The target was the histone acetyltransferase Rv0428c-like SH3 domain-containing protein from Actinomycetes.

Target sequence: MDQKTYSCDSPNPPKLPWLEWKVGERVVLRYREPDGFYDALGEVLQVERDFVDIMTRKGKVRVPAQKMVTGKRVPPRRW

Starting minibinder: MSKKLLKILKLAANDFVEYREGMPAAGPNAMESLKEEIFDDYRDPLVEELMEEEGMSEEEAEEAMDDLYEEFKRIVEELLQ

Predicted starting complex, target first:
């Protein structure tokens, strides 16, 4: 199945792109905290409508959907 | 610095450029957060290389990681120029 971005003119990213992610895929997810943006990089452990769990090197990070900004799949870890 | 160490640092820097590509601009917290996460994925092979090539103890190699992180950041800046 081809997965592609359709509109480059959209000012906002597509809603909930992380719902397409599968357990085991490696991703980078940008999320909002009161003091600014952060990125979580790692393997998807669980995808739910209201959160995503990502296993980073520093441990599991649960990102609630309301904090999510954007994200994408990245290549697997080399090590 | 050994050529293998430099190669590993360049792989990490290329990952940073690749992983952020296409993502919206963000403040310095997000950029630093991503650098830290990427560099952490490369710590083990860097420590191993320092122990094998430089004869460092594990503790000495871990102490060297701050310097290698600064070098990683410098390489990232060169790639973004």
């Amino acid at each position: 199945m081809d997965q592609k971005t359709y509109s480059c003119d959209s000012p906002n990213p597509p809603k909930l792109p992380w719902l397409e992610w599968k357990v085991g895929e490696r991703v980078v997810l940008r999320y909002r905290e009161p003091d600014g943006f952060y990125d979580a990089l790692g393997e998807v452990l669980q995808v739910e409508r209201d959160f995503v769990d990502i296993m980073t090197r520093k441990g599991k990070v649960r990102v609630p959907a309301q904090k999510m900004v954007t994200g994408k799949r990245v290549p697997p870890r080399r090590w | 610095m050994s050529k293998k160490l430099l190669k590993i640092l360049k792989l990490a820097a290329n990952d940073f450029v690749e992983y952020r590509e296409g993502m919206p601009a963000a403040g310095p917290n997000a950029m630093e957060s991503l650098k830290e996460e990427i560099f952490d994925d490369y710590r083990d092979p860097l420590v191993e290389e320092l122990m094998e090539e430089e004869g460092m103890s594990e503790e000495e190699a871990e102490e060297a990681m701050d310097d290698l992180y600064e070098e990683f950041k410098r390489i990232v800046e060169e790639l973004l120029q």

All structures and binding outcomes described here were computed rather than measured.

## E18R, M23A, E37M

In the starting design, the first incumbent, Glu18 made a backbone hydrogen bond with target Lys72, Met23 lay against target Val28, Arg30 and Thr70, and Glu37 touched target Leu41. These substitutions left the predicted hold far looser. No reliable pose emerged, though shortening Met23 plausibly removed useful packing.

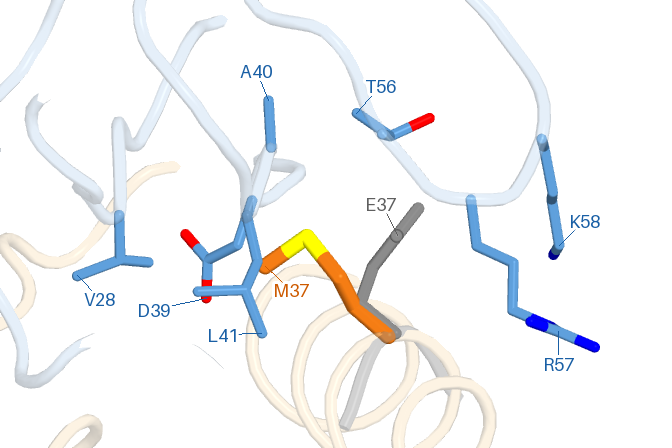
E37M laid onto the incumbent's pose near target Leu41, with the old side chain gray, the new orange and target residues blue. Only one of the repeated predictions is pictured each time, with dashes for its possible hydrogen bonds; the discussion ignores those that don't recur across predictions.

## P24D, D41K, D44E

Binder Pro24 contacted target Arg30 and Thr70, Asp41 formed salt bridges with target Arg26 and Arg77, and Asp44 had no steady partner. In predicted binding, the variant was a large step backward. Its placement was uncertain, but a lysine between arginines probably replaced attraction with repulsion.

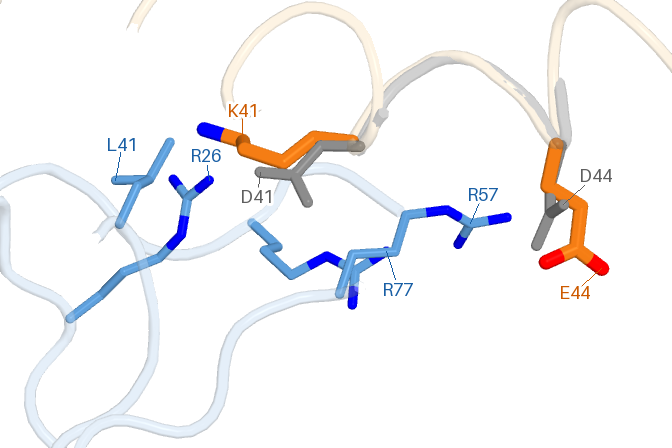
D41K and D44E laid onto the incumbent's pose, with target Arg26 and Arg77.

## Y19E, S33Y

Binder Tyr19 hydrogen-bonded to target Arg26 and rested on Leu41, Val74 and Pro75, while binder Ser33 bonded to the backbone of target Asp39. The variant's modelled affinity sank far below the incumbent's. No dependable structure resulted; losing the ring at 19 or crowding position 33 could have been responsible.

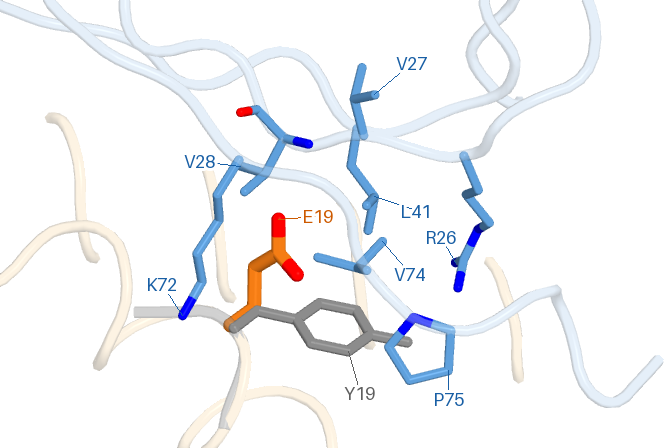
Y19E laid onto the incumbent's pose, with target Arg26, Val74 and Pro75.

## I38A, D41G

Binder Ile38 grazed target Leu41, and Asp41 paired with target Arg26 and Arg77. The call for this variant was that predicted binding went down. Gly41 formed no salt bridges, and binder Tyr42 lost contact with target Arg78, suggesting that the aspartate also steadied its neighbor.

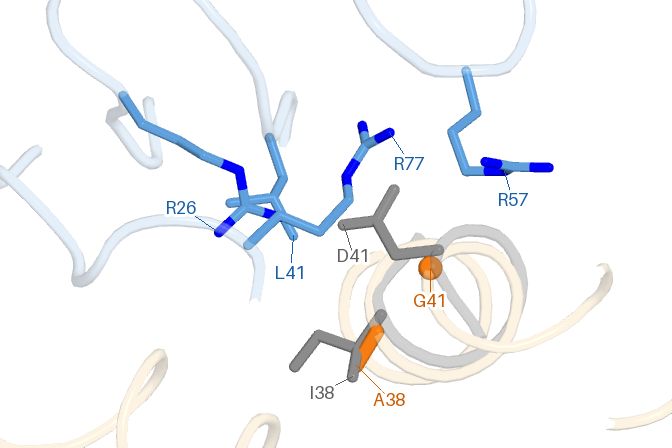
D41G and I38A with target Arg26, Leu41 and Arg77.

## D15Y, E21V, N29V

Binder Asp15 formed a salt bridge with target Arg78, Glu21 made a backbone hydrogen bond with target Lys72, and Asn29 touched target Tyr38. The substitutions left the computed hold much looser. The new contacts could not be trusted, but removing acids probably suited this basic surface poorly.

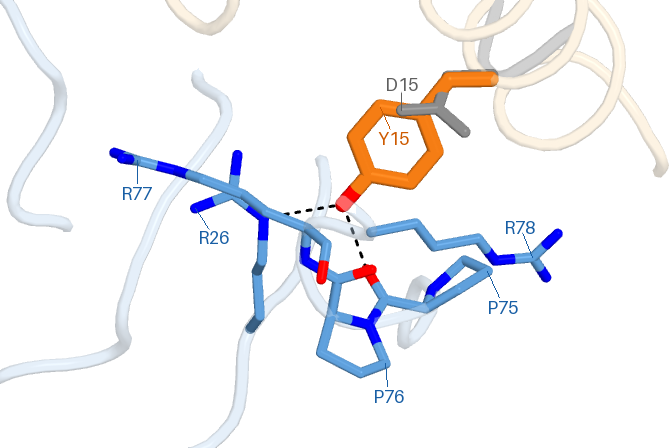
D15Y with target Arg77 and Arg78.

## L34K, P45M

Binder Leu34 leaned on target Asp39, and Pro45 on target Trp79. For expected binding, the pair was a long step backward from the incumbent. Lysine might have paired with the target aspartate, but no settled pose supported that idea or explained the loss.

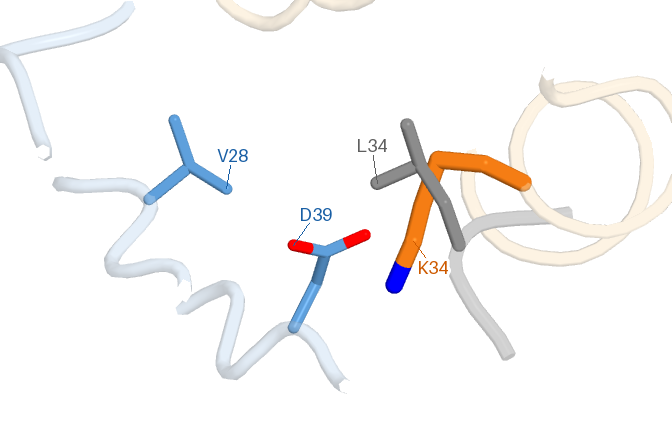
L34K with target Val28 and Asp39.

## E21D, L34A, E36K

Binder Glu21 and Leu34 met target Lys72 and Asp39 respectively, and Glu36 formed a salt bridge with target Lys58. The variant's predicted affinity fell far below the incumbent's. With the geometry unresolved, lost leucine packing and repulsion between lysines were both possible causes.

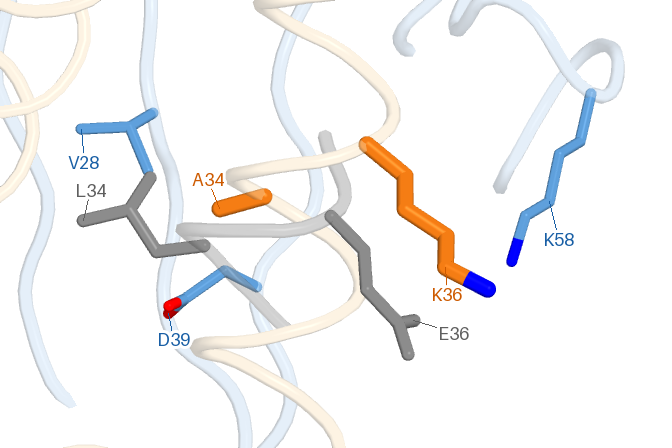
L34A and E36K with target Asp39 and Lys58.

## G27F, L34Y

Binder Gly27 sat in the loop without a lasting contact, while Leu34, on the second helix, touched target Asp39. The computed verdict was that binding went sharply down. The variant could not be placed reliably; either aromatic ring may have been too bulky.

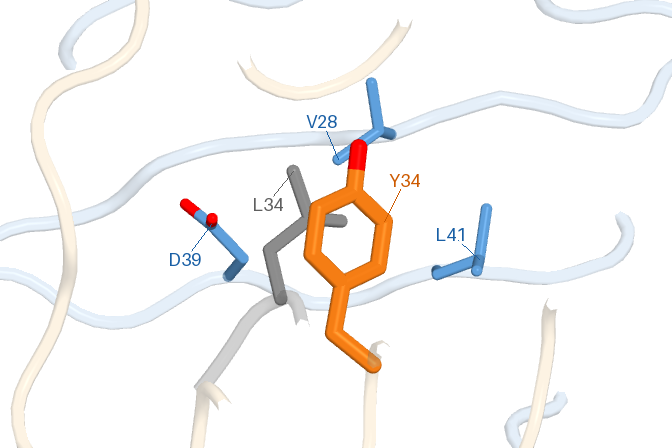
L34Y with target Val28, Asp39 and Leu41.

## D15V, E18R

On the binder's first helix, Asp15 paired with target Arg78, and Glu18 made its backbone bond with target Lys72. The substitutions left the predicted hold looser than the incumbent's. The pose was doubtful, though a more positive helix probably matched these basic residues less well.

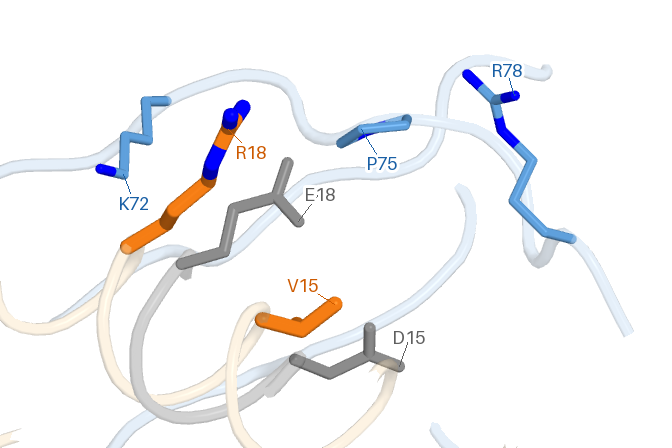
E18R and D15V with target Lys72, Pro75 and Arg78.

## D15L, Y19P, Y42H

Binder Asp15 and Tyr42 both engaged target Arg78, Tyr42 also touched target Trp79, and Tyr19 covered the patch around target Val74. In modelled binding, this was a major step backward. No credible pose remained. Proline may have distorted the first helix, but its effect was not isolated.

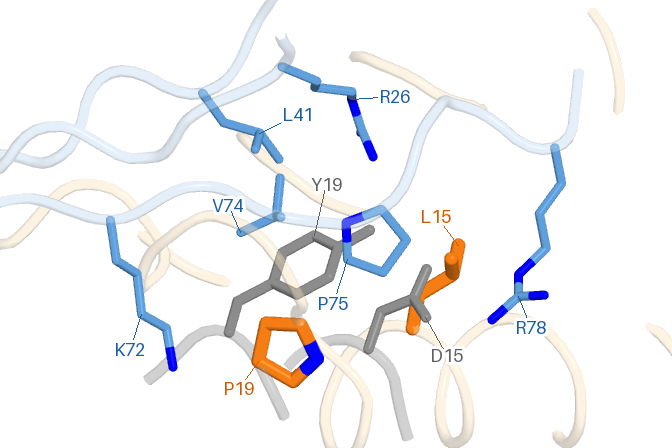
Y19P and D15L laid onto the incumbent's pose, with target Arg26, Val74 and Arg78.

## P24G, E37Q

Binder Pro24 made a backbone hydrogen bond with target Arg30 and touched Thr70, while binder Glu37 rested on target Leu41. The variant's predicted affinity rose far above that of the starting design, and it became the incumbent.

Gln37 hydrogen-bonded to the backbone of target Asp39 and Leu41 and lay against Ala40 and Leu41. An amide can both donate and accept hydrogen bonds, which probably suited this strand better than a carboxylate that only accepts. Binder Gly24 kept the backbone bond, and Met23 gained its own to target Arg30, although Glu36 lost its bridge to target Lys58. Either substitution could have supplied the gain.

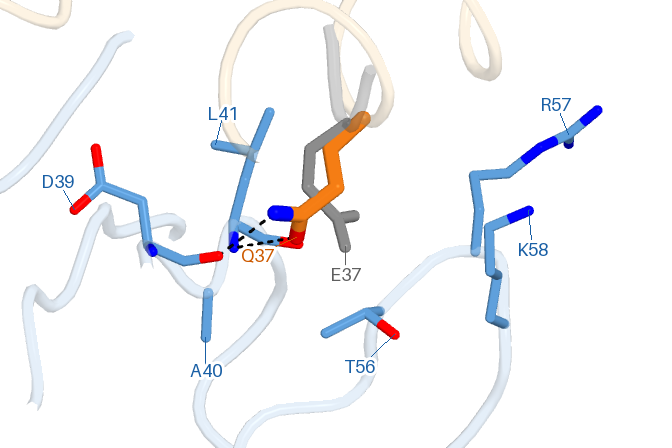
E37Q with target Asp39, Ala40 and Leu41.

## Q37L, E48K, E70D

Binder Gln37 bonded to the target strand, whereas Glu48 and Glu70 had no steady contacts. The prediction was that binding went steeply down. Leu37 still fitted against the strand but lacked the hydrogen bonds, and binder Asn29 lost bonds to target Asp35 and Tyr38. Packing alone apparently could not replace the amide, though the other substitutions may have contributed.

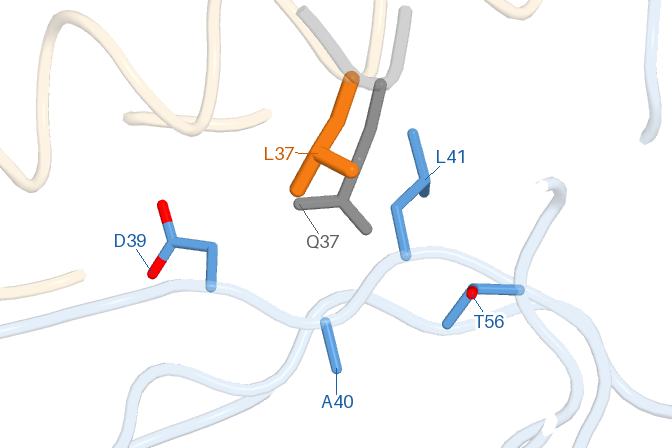
Q37L with target Asp39, Ala40 and Leu41.

## E18K, L34T, D40S

Binder Glu18 contacted target Lys72 and Pro75, Leu34 lay on target Asp39 and Leu41, and Asp40 met target Arg57. The substitutions left the expected hold far looser. Lys18 kept the old contacts, while Thr34 and Ser40 hydrogen-bonded to target Asp39 and Arg57 respectively. Lost leucine packing, or added positive charge near target Lys72, may have outweighed those bonds.

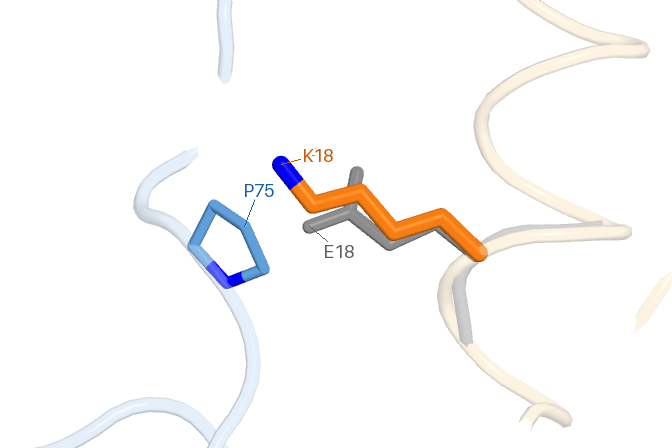
E18K with target Pro75.

## E18Y, Y19I, D41W

Binder Glu18 and Tyr19 both touched target Lys72 and Pro75, and Tyr19 and Asp41 both bonded to target Arg26. In computed binding, the variant was a large retreat from the incumbent. Tyr18 preserved the earlier contacts, but Ile19 lost the bond to target Arg26, Trp41 made no salt bridges, and binder Ala30 lost its backbone pairing with target Phe37. Nonpolar bulk seemed a poor substitute for the arginines' polar partners.

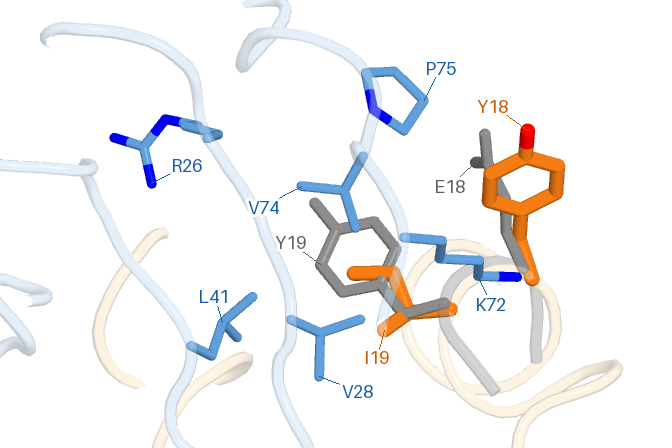
Y19I and E18Y with target Arg26, Lys72, Val74 and Pro75.

## A25P, A26G, E59A

In the binder's loop, Ala25 and Ala26 only brushed target Arg30; Glu59, on the third helix, had no steady contact. The variant's predicted affinity rose above the incumbent's, and it took over that role. Contacts hardly changed, with Gly26 also skimming target Phe37, so they did not explain the gain. Proline followed by glycine may have favored a suitable turn.

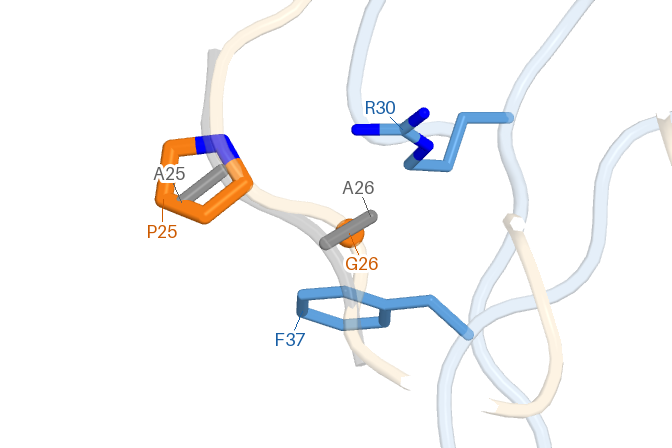
A26G and A25P with target Arg30 and Phe37.

## I8V, M23I, D41I

Binder Ile8 had no stable target contact, Met23 lay across target Val28, Arg30, Thr70 and Lys72, and Asp41 now bridged target Arg26, Arg57 and Arg77. The call was that modelled binding went far down. Ile23 retained the methionine's contacts, but Ile41 lost every salt bridge, and binder Tyr42 again parted from target Arg78. As with D41G, the missing carboxylate was the likeliest cause.

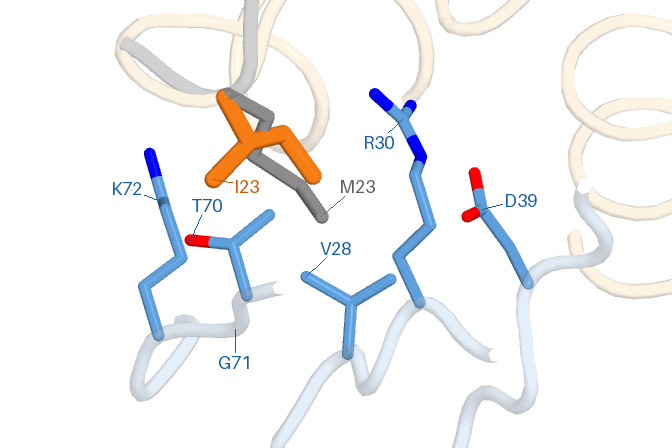
M23I with target Val28, Arg30, Thr70 and Lys72.

## L34R, D40N

Binder Leu34 sat against target Asp39 and Leu41, and Asp40 against target Arg57. The pair left the predicted hold much looser. Asn40 stayed on target Arg57. Arg34 gained a salt bridge with target Asp39 but left Leu41 and lay near the target's Arg30, so lost packing and repulsion may have cost more than the bridge returned.

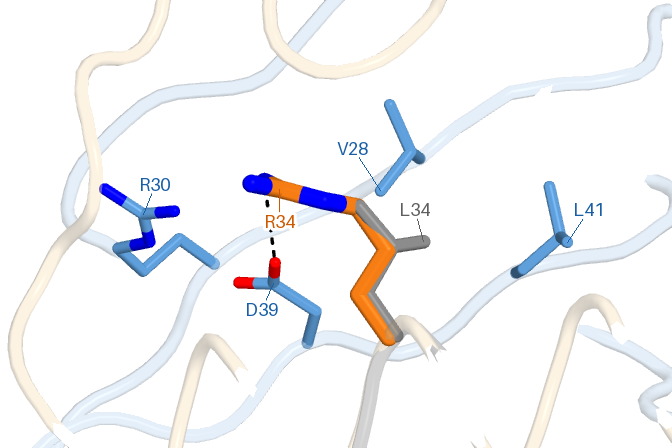
L34R with target Arg30, Asp39 and Leu41.

## G26D, Q37M, Y69F

Binder Gly26 lightly touched target Arg30 and Phe37, Gln37 bonded to the target backbone, and Tyr69 had no steady partner. In predicted binding, this was a large step backward. Asp26 bridged to target Arg30, but binder Met23 lost its backbone bond there, and Met37 packed without hydrogen bonds. As with Q37L, the amide's absence probably mattered.

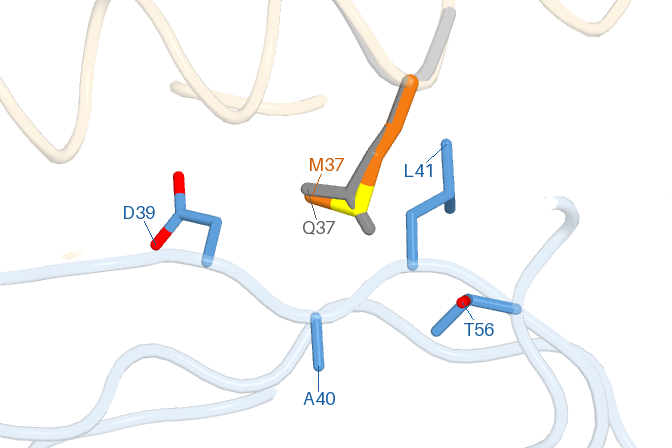
Q37M with target Asp39, Ala40, Leu41 and Thr56.

## What the target favored

The best design carried P24G, A25P, A26G, E37Q and E59A, and was predicted to bind far better than the start, with a confidently modelled interface.

Final sequence: MSKKLLKILKLAANDFVEYREGMGPGGPNAMESLKEQIFDDYRDPLVEELMEEEGMSEAEAEEAMDDLYEEFKRIVEELLQ

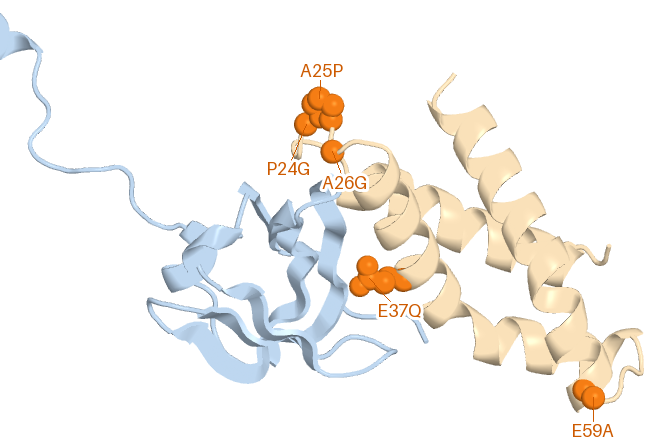
The final complex, with the target pale blue, the binder pale orange and the substituted side chains as orange spheres.

The predictions favored a binder that met the target's arginines with acids and its strand backbone with hydrogen bonds. On the binder, that meant aspartates at 15 and 41, glutamine at 37, and the small polar Asn29 and Ser33. Tyrosines at 19 and 42 combined packing with hydrogen bonding, while Met23, Leu34 and Pro45 supplied nonpolar contact. The preferred loop had glycine, proline and glycine at 24 to 26.

The predictions disfavored variants that removed the acid at binder position 41, made 37 nonpolar, replaced Tyr19 or Leu34, or brought positive charge near the target's basic residues. Because substitutions always came in groups, these preferences remained inferences, firmest where different variants pointed the same way.